# Mutating a minibinder against FliW

The target is the flagellar assembly factor FliW from a Chloroflexota bacterium.

Target sequence: MDNTPLSDTAAPSDSTIVFPTGLVGCESWKRFLLLVDDEEELPVAVLRCLDDPDVELMVTDPNLALPEYRVDLSEADRALMQLAEDEQPQLFCTLSIDQDGSVTANLLGPLAINARARRGKQLVLADSQYSTRHLVARVSATDTCSDEGGSCSS

Starting binder sequence: QFFFSNFSFEVLLSEDEELREIFRELLEEYRKAKKSGDSRKILRILVQLAMVMMRYMRRRRARQ

Every structure and binding outcome described here is computed rather than measured.

## The N-terminal loop and the first two helices

Round 1 puts Asn6Tyr into the binder, and the variant shows essentially unchanged predicted binding. In the binder's N-terminal loop, Asn6 hydrogen bonds to the backbone of target Asp38, whereas tyrosine rests against target Val36 and Asp38. Packing seems to compensate for the lost bond. The starting design remains the parent, the best design so far and the base for each new mutation.

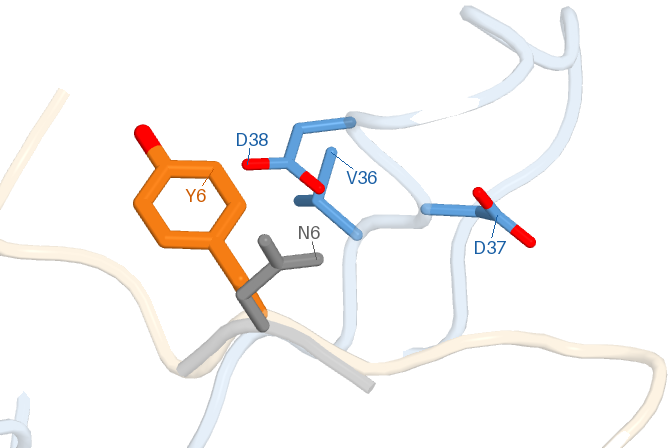
Asn6Tyr beside target Val36, Asp37 and Asp38, with the old side chain gray, the new one orange and target residues blue. Only one of the repeated predictions is pictured each time, with dashes for its possible hydrogen bonds; the text goes by what most predictions agree on, which may be fewer bonds.

Round 2 combines Phe3Val and Tyr30Leu, and there is reason to expect weaker binding. In the parent, Phe3 lies against target Arg118, while Tyr30, in the second helix, hydrogen bonds to the backbone of target Glu41 and packs against Leu42 and Pro43. The variant cannot be placed reliably on the target and is dropped. Losing either aromatic ring could be responsible.

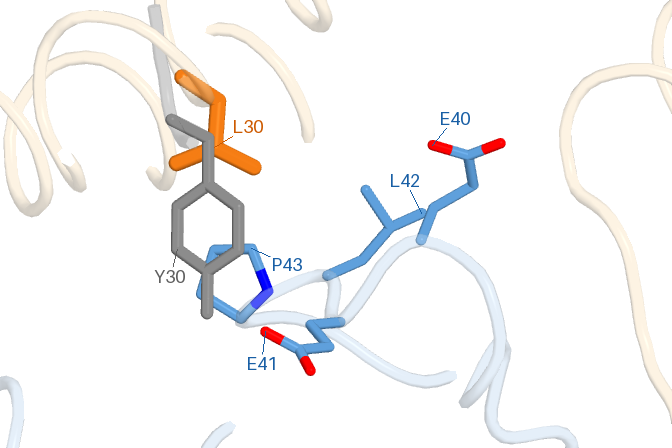
Tyr30Leu with target Glu40, Glu41, Leu42 and Pro43.

Round 3 tests Tyr30Arg, and association with the target is predicted to be disfavored relative to the parent. Again no dependable pose emerges. Arginine might seem suited to the target's nearby Glu40 and Glu41, but the site probably needs a rigid ring that covers Leu42 and Pro43 while positioning a hydrogen bond. Tyr30 stays.

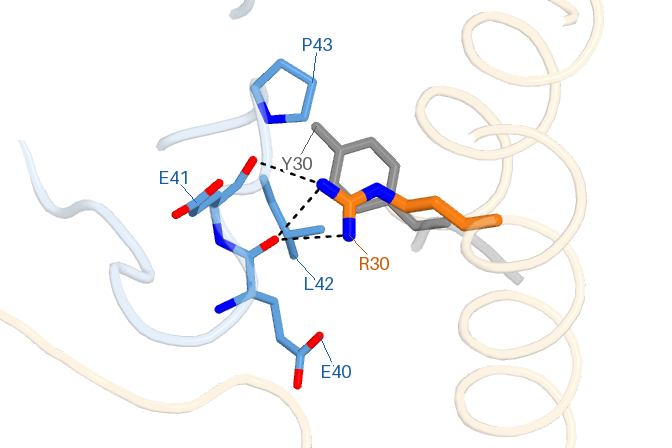
Tyr30Arg with target Glu40, Glu41, Leu42 and Pro43.

In round 4, the Ser14Ala variant shows about the same computed binding as the parent. Neither side chain at this loop position makes lasting contact with the target, so removing the hydroxyl likely costs the interface little. The mutation is not kept.

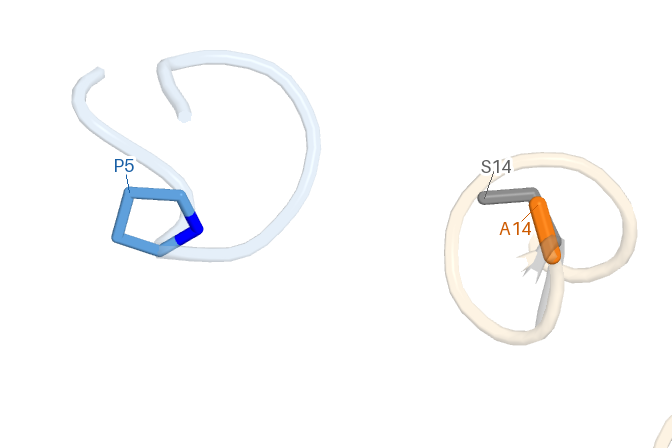
Ser14Ala with target Pro5.

Round 5 introduces Phe9Leu, which is expected to make binding neither stronger nor weaker. Phe9, in the first helix, touches target Asp37, Leu42, Val44 and Ala45, and its backbone hydrogen bonds to Asp37. Leucine retains only the Leu42 contact, and the neighboring binder loop also loses some contacts. A hydrophobic group against Leu42 may be enough here, but the parent stands.

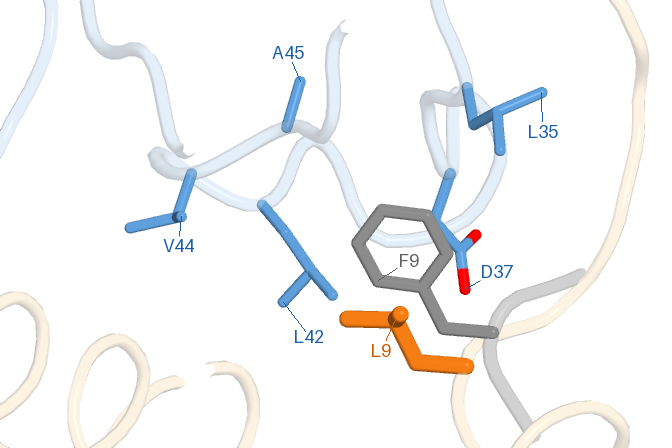
Phe9Leu with target Leu35, Asp37, Leu42, Val44 and Ala45.

For the binder carrying Glu15Pro, in round 6, modelled association is on par with the parent. Neither residue at this loop position engages the target steadily, yet the pose shifts, perhaps because proline restricts the backbone. Binder Phe7 reaches target Val46 and binder Ser8 bonds to target Asp37, while binder Phe4 leaves target Gln90, Phe92 and Ala115. The trade appears even, and Glu15 stays.

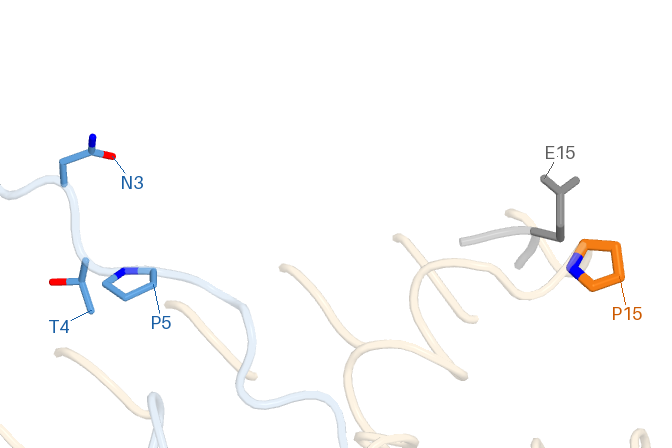
Glu15Pro with target Asn3, Thr4 and Pro5.

## Charged and polar edges of the interface

In round 7, the Ile42Arg and Arg60Glu variant shows reduced predicted binding. Both positions lie in the third helix. Ile42 only grazes target Leu64, while Arg60 forms a salt bridge with target Glu56 and sits near the like-charged Arg48. Glutamate could relieve that repulsion but would create another with Glu56, and arginine at 42 puts a charge near a hydrophobic surface. With no reliable pose, the two effects cannot be separated, and both mutations are dropped.

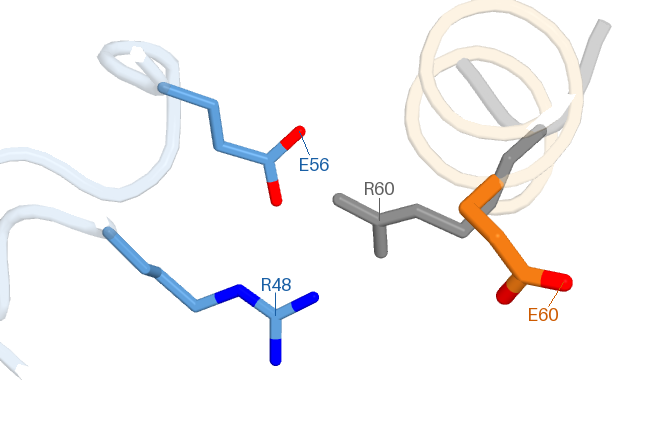
Arg60Glu with target Arg48 and Glu56.

Round 8 tries Asn6Gln, and there is reason to expect similar binding. The longer amide hydrogen bonds to target Asp38 and packs against it, replacing asparagine's bond to that residue's backbone. As with tyrosine, this loop position seems to accept different ways of meeting Asp38. The parent is retained.

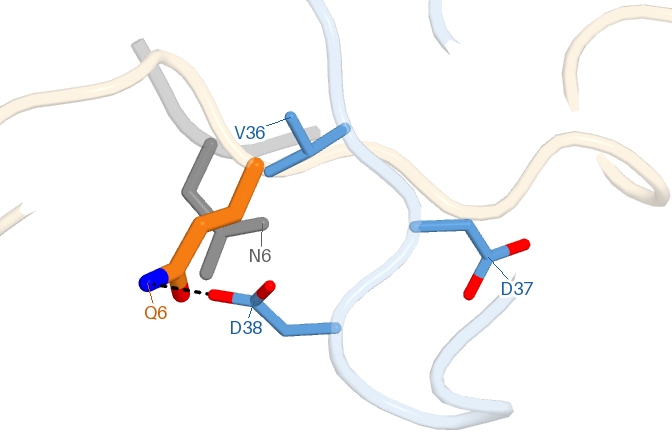
Asn6Gln with target Val36, Asp37 and Asp38.

Round 9 makes Arg61Ser, and predicted association matches the parent's. Near the end of the third helix, Arg61 lies against target Asp54 and hydrogen bonds to its backbone, whereas the short serine scarcely reaches it. This edge contact probably contributes little, perhaps because water can replace it. Arg61 stays.

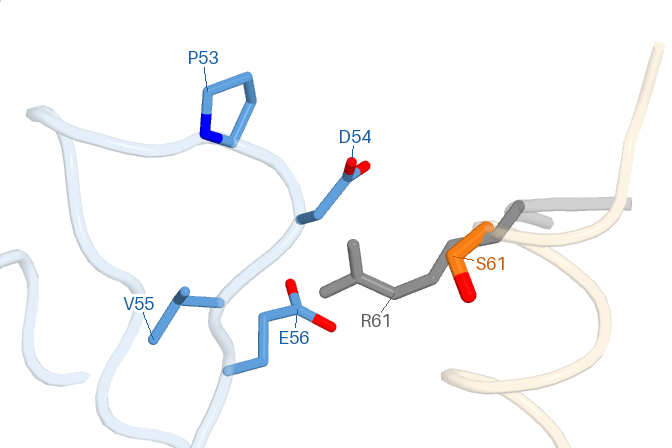
Arg61Ser with target Pro53, Asp54, Val55 and Glu56.

## The helical face and its flanking contacts

In round 10, the Met54Gln variant shows greatly improved predicted binding. Met54, in the third helix, packs against Met58, Leu95 and Ile97 on the target's strands. Glutamine keeps only Ile97, and binder Phe9 and Val47 lose touch with target Val44 and Val136, respectively. These contacts do not explain the gain, though a polar amide may suit the site if it is partly exposed to water. This variant becomes the parent.

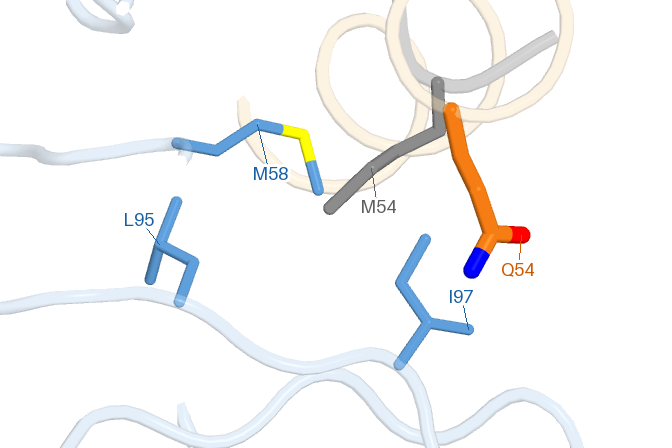
Met54Gln with target Met58, Leu95 and Ile97.

Round 11 pairs Phe7Arg with Tyr30Ile, and binding is expected to be much weaker. Phe7 packs against target Leu35 and Val36 and pairs with Val36 through a backbone hydrogen bond, while Tyr30 holds the target's Glu41 to Pro43 loop. The variant has no trustworthy pose and is discarded. Losing both rings plausibly loosens both sites, but neither mutation can be blamed alone.

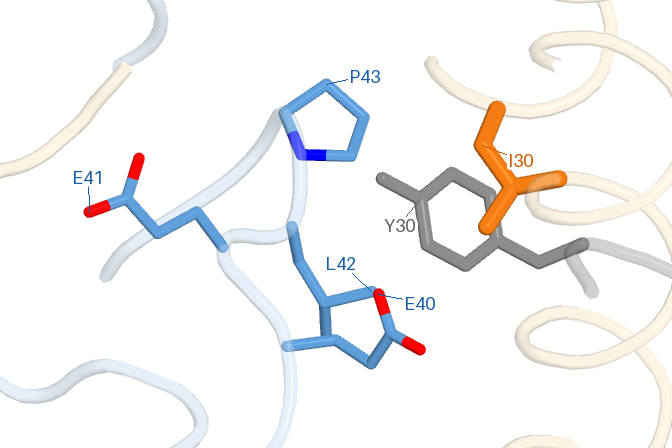
Tyr30Ile with target Glu40, Glu41, Leu42 and Pro43.

For the binder carrying Met51Gln, in round 12, computed association is favored over the parent. Met51, in the third helix, touches target Ile97, Gly101 and Val139. Glutamine still packs against Ile97 and adds a hydrogen bond to the backbone of Gly101, which likely helps fix the helix in place. Binder Ala50 now meets target Val103, and the Phe9 and Val47 contacts lost in round 10 return. Gln51 joins Gln54 in the new parent.

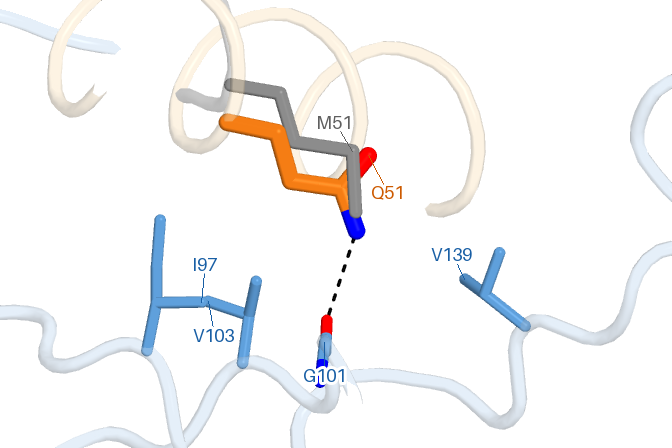
Met51Gln with target Ile97, Gly101, Val103 and Val139.

In round 13, the Leu46Ile variant shows improved predicted binding. Leu46, also in the third helix, contacts target Pro43, Val44, Thr60 and Leu64. Isoleucine gives up Thr60 but keeps the others, and binder Leu49 gains contact with target Val44. Branching closer to the backbone may let the helix sit more snugly on this hydrophobic patch. Ile46 is carried forward.

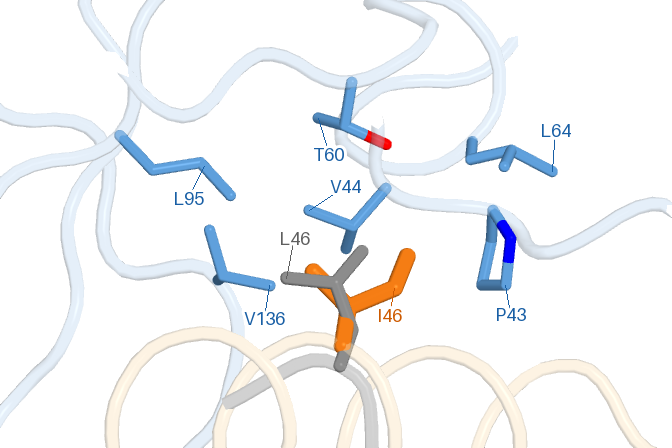
Leu46Ile with target Pro43, Val44, Thr60, Leu64, Leu95 and Val136.

Round 14 tests Ile46Met, and there is reason to expect weaker binding. Methionine keeps target Pro43 and Val44 but exchanges Leu64 for Thr60, while binder Leu49 and Ala50 lose target Val44 and Val103, respectively. All three residues tried here are hydrophobic, so shape probably decides the outcome, with compact isoleucine best supporting its neighbors' packing. Ile46 stays.

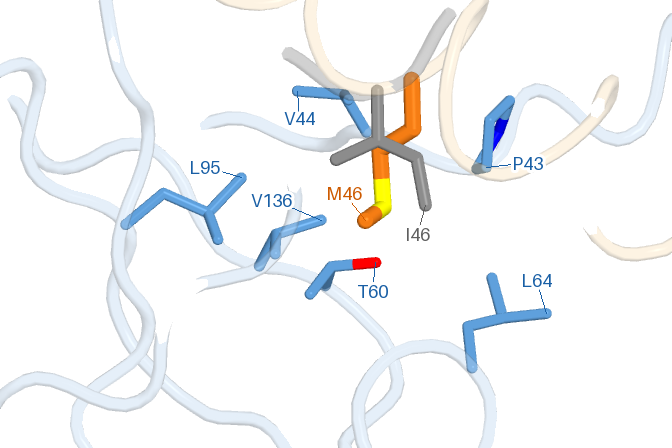
Ile46Met with target Pro43, Val44, Thr60, Leu64, Leu95 and Val136.

## The N-terminal loop and the third helix

Round 15 combines Phe4Asn and Met53Leu, and association is predicted to be favored over the parent. Phe4 packs against target Ile17, Leu34, Val36, Gln90 and Ala115, whereas asparagine only brushes Ser15 and Leu34 to Val36. The binder loop rearranges: Phe3 takes over Ile17 and Leu34, and Ser5 and Phe7 lose their backbone pairing with the target. In the third helix, Leu53 keeps methionine's contact with target Met58 and adds Val46. Either the new loop arrangement or the added helix packing could account for the gain. Both mutations enter the parent.

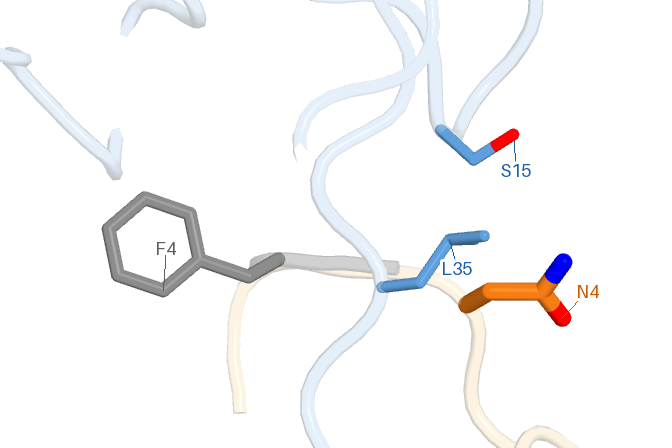
Phe4Asn with target Ser15 and Leu35, the old binder laid onto the new pose.

In round 16, the Phe7Asp variant shows reduced predicted binding. Phe7 lies against target Leu35, Val36 and Asp37, but aspartate holds no stable contact. Despite some new packing elsewhere, binder Phe3 loses target Leu34 and binder Phe9 loses its backbone bond to target Asp37. A small acid probably fails to cover the hydrophobic surface and may be repelled by Asp37. Phe7 is retained.

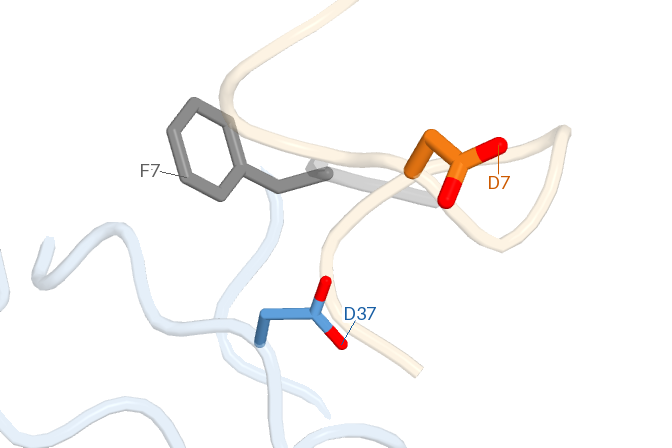
Phe7Asp with target Asp37, the old binder laid onto the new pose.

Round 17 introduces Gln48Met, which is expected to leave binding about the same. Although position 48 is in the third helix, neither side chain stays in contact with the target. The added hydrophobicity apparently finds no partner, and the parent is unchanged.

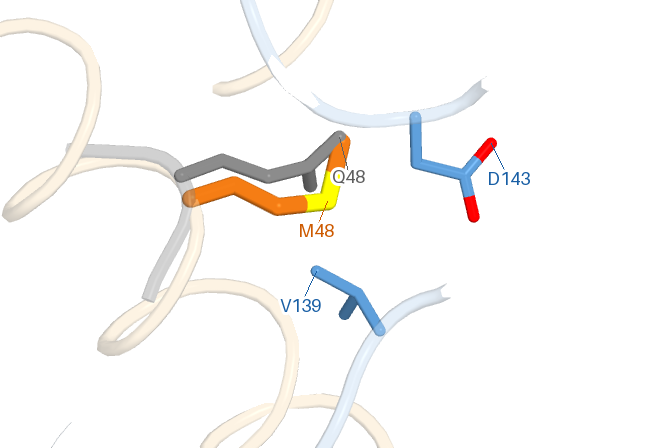
Gln48Met with target Val139 and Asp143.

For the binder carrying Phe2Tyr, in round 18, modelled association is on par with the parent. The backbone of Phe2 hydrogen bonds to target Arg118, whereas tyrosine packs against target Ala115 and Arg116. The tip of the loop seems able to settle in either arrangement, and Phe2 stays.

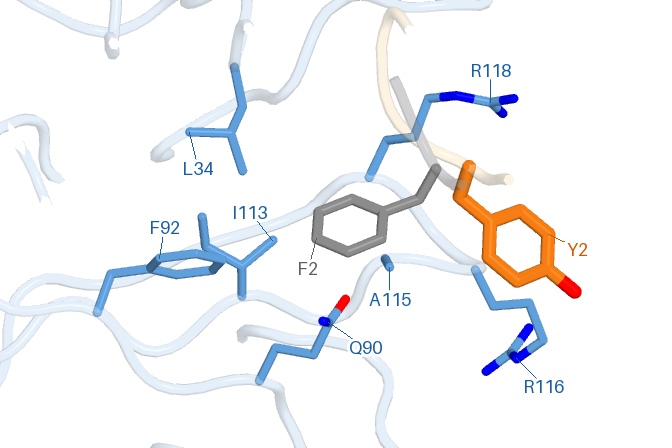
Phe2Tyr with target Leu34, Gln90, Phe92, Ile113, Ala115, Arg116 and Arg118.

In round 19, the Phe2Ser and Phe9Tyr variant shows reduced predicted binding. Ser2 bonds to target Glu40 instead of Arg118. Tyr9 keeps target Leu42, adds packing on Leu35 to Asp37, and trades the bond to Asp37 for bonds to the backbone of Val36, Val44 and Ala45. However, binder Leu27 leaves target Glu40, binder Tyr30 loses its bond to target Glu41, and binder Glu10 approaches the like-charged target Asp38. These costs may outweigh the new contacts, though which mutation causes them is unresolved. Neither is kept.

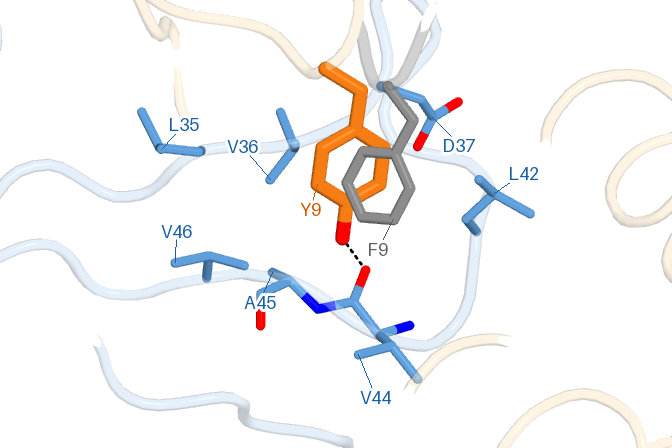
Phe9Tyr with target Leu35, Val36, Asp37, Leu42, Val44, Ala45 and Val46.

## The complete interface

The best design is the one from round 15, carrying Phe4Asn, Leu46Ile, Met51Gln, Met53Leu and Met54Gln. Its interface is modelled with confidence, and its predicted binding is far better than the starting design's.

Final binder sequence: QFFNSNFSFEVLLSEDEELREIFRELLEEYRKAKKSGDSRKILRIIVQLAQVLQRYMRRRRARQ

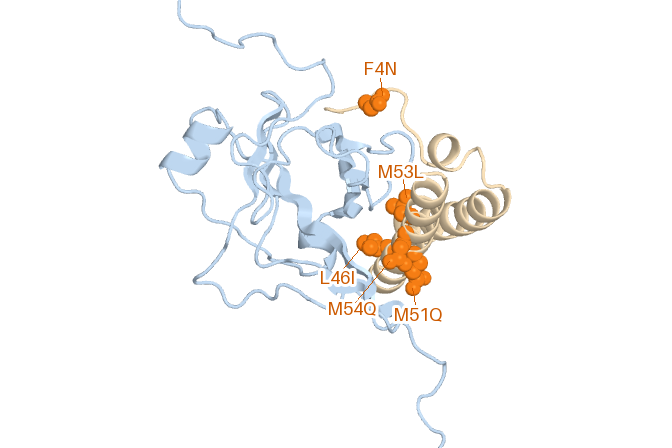
The whole final complex, with the target pale blue, the binder pale orange and the side chains that differ from the start as orange spheres.

Against FliW, the predictions favor a third helix with hydrophobic side chains of the right shape: isoleucine at binder position 46 against target Pro43, Val44 and Leu64, supported by Val47, Leu49 and Ala50. Beside target Ile97, they favor glutamine over methionine at binder positions 51 and 54, with Gln51 bonding to the backbone of target Gly101. Leu53 and Asn4 are supported only as a pair.

They also favor keeping binder Tyr30 against the target's Glu41 to Pro43 loop and binder Phe7 against target Leu35 to Asp37. At binder position 9, either phenylalanine or leucine can cover target Leu42. The salt bridges from binder Arg31, Lys34 and Arg60 to target Glu40, Glu41 and Glu56 are present in both the starting and final models, though none is tested alone.

Binder positions 6, 14, 15, 48 and 61 tolerate the substitutions tried without predicted gain. The predictions argue against a charged residue at 7 or 30, methionine at 46, and judging a mutation only by the contacts it adds, since the rest of the interface can shift in response.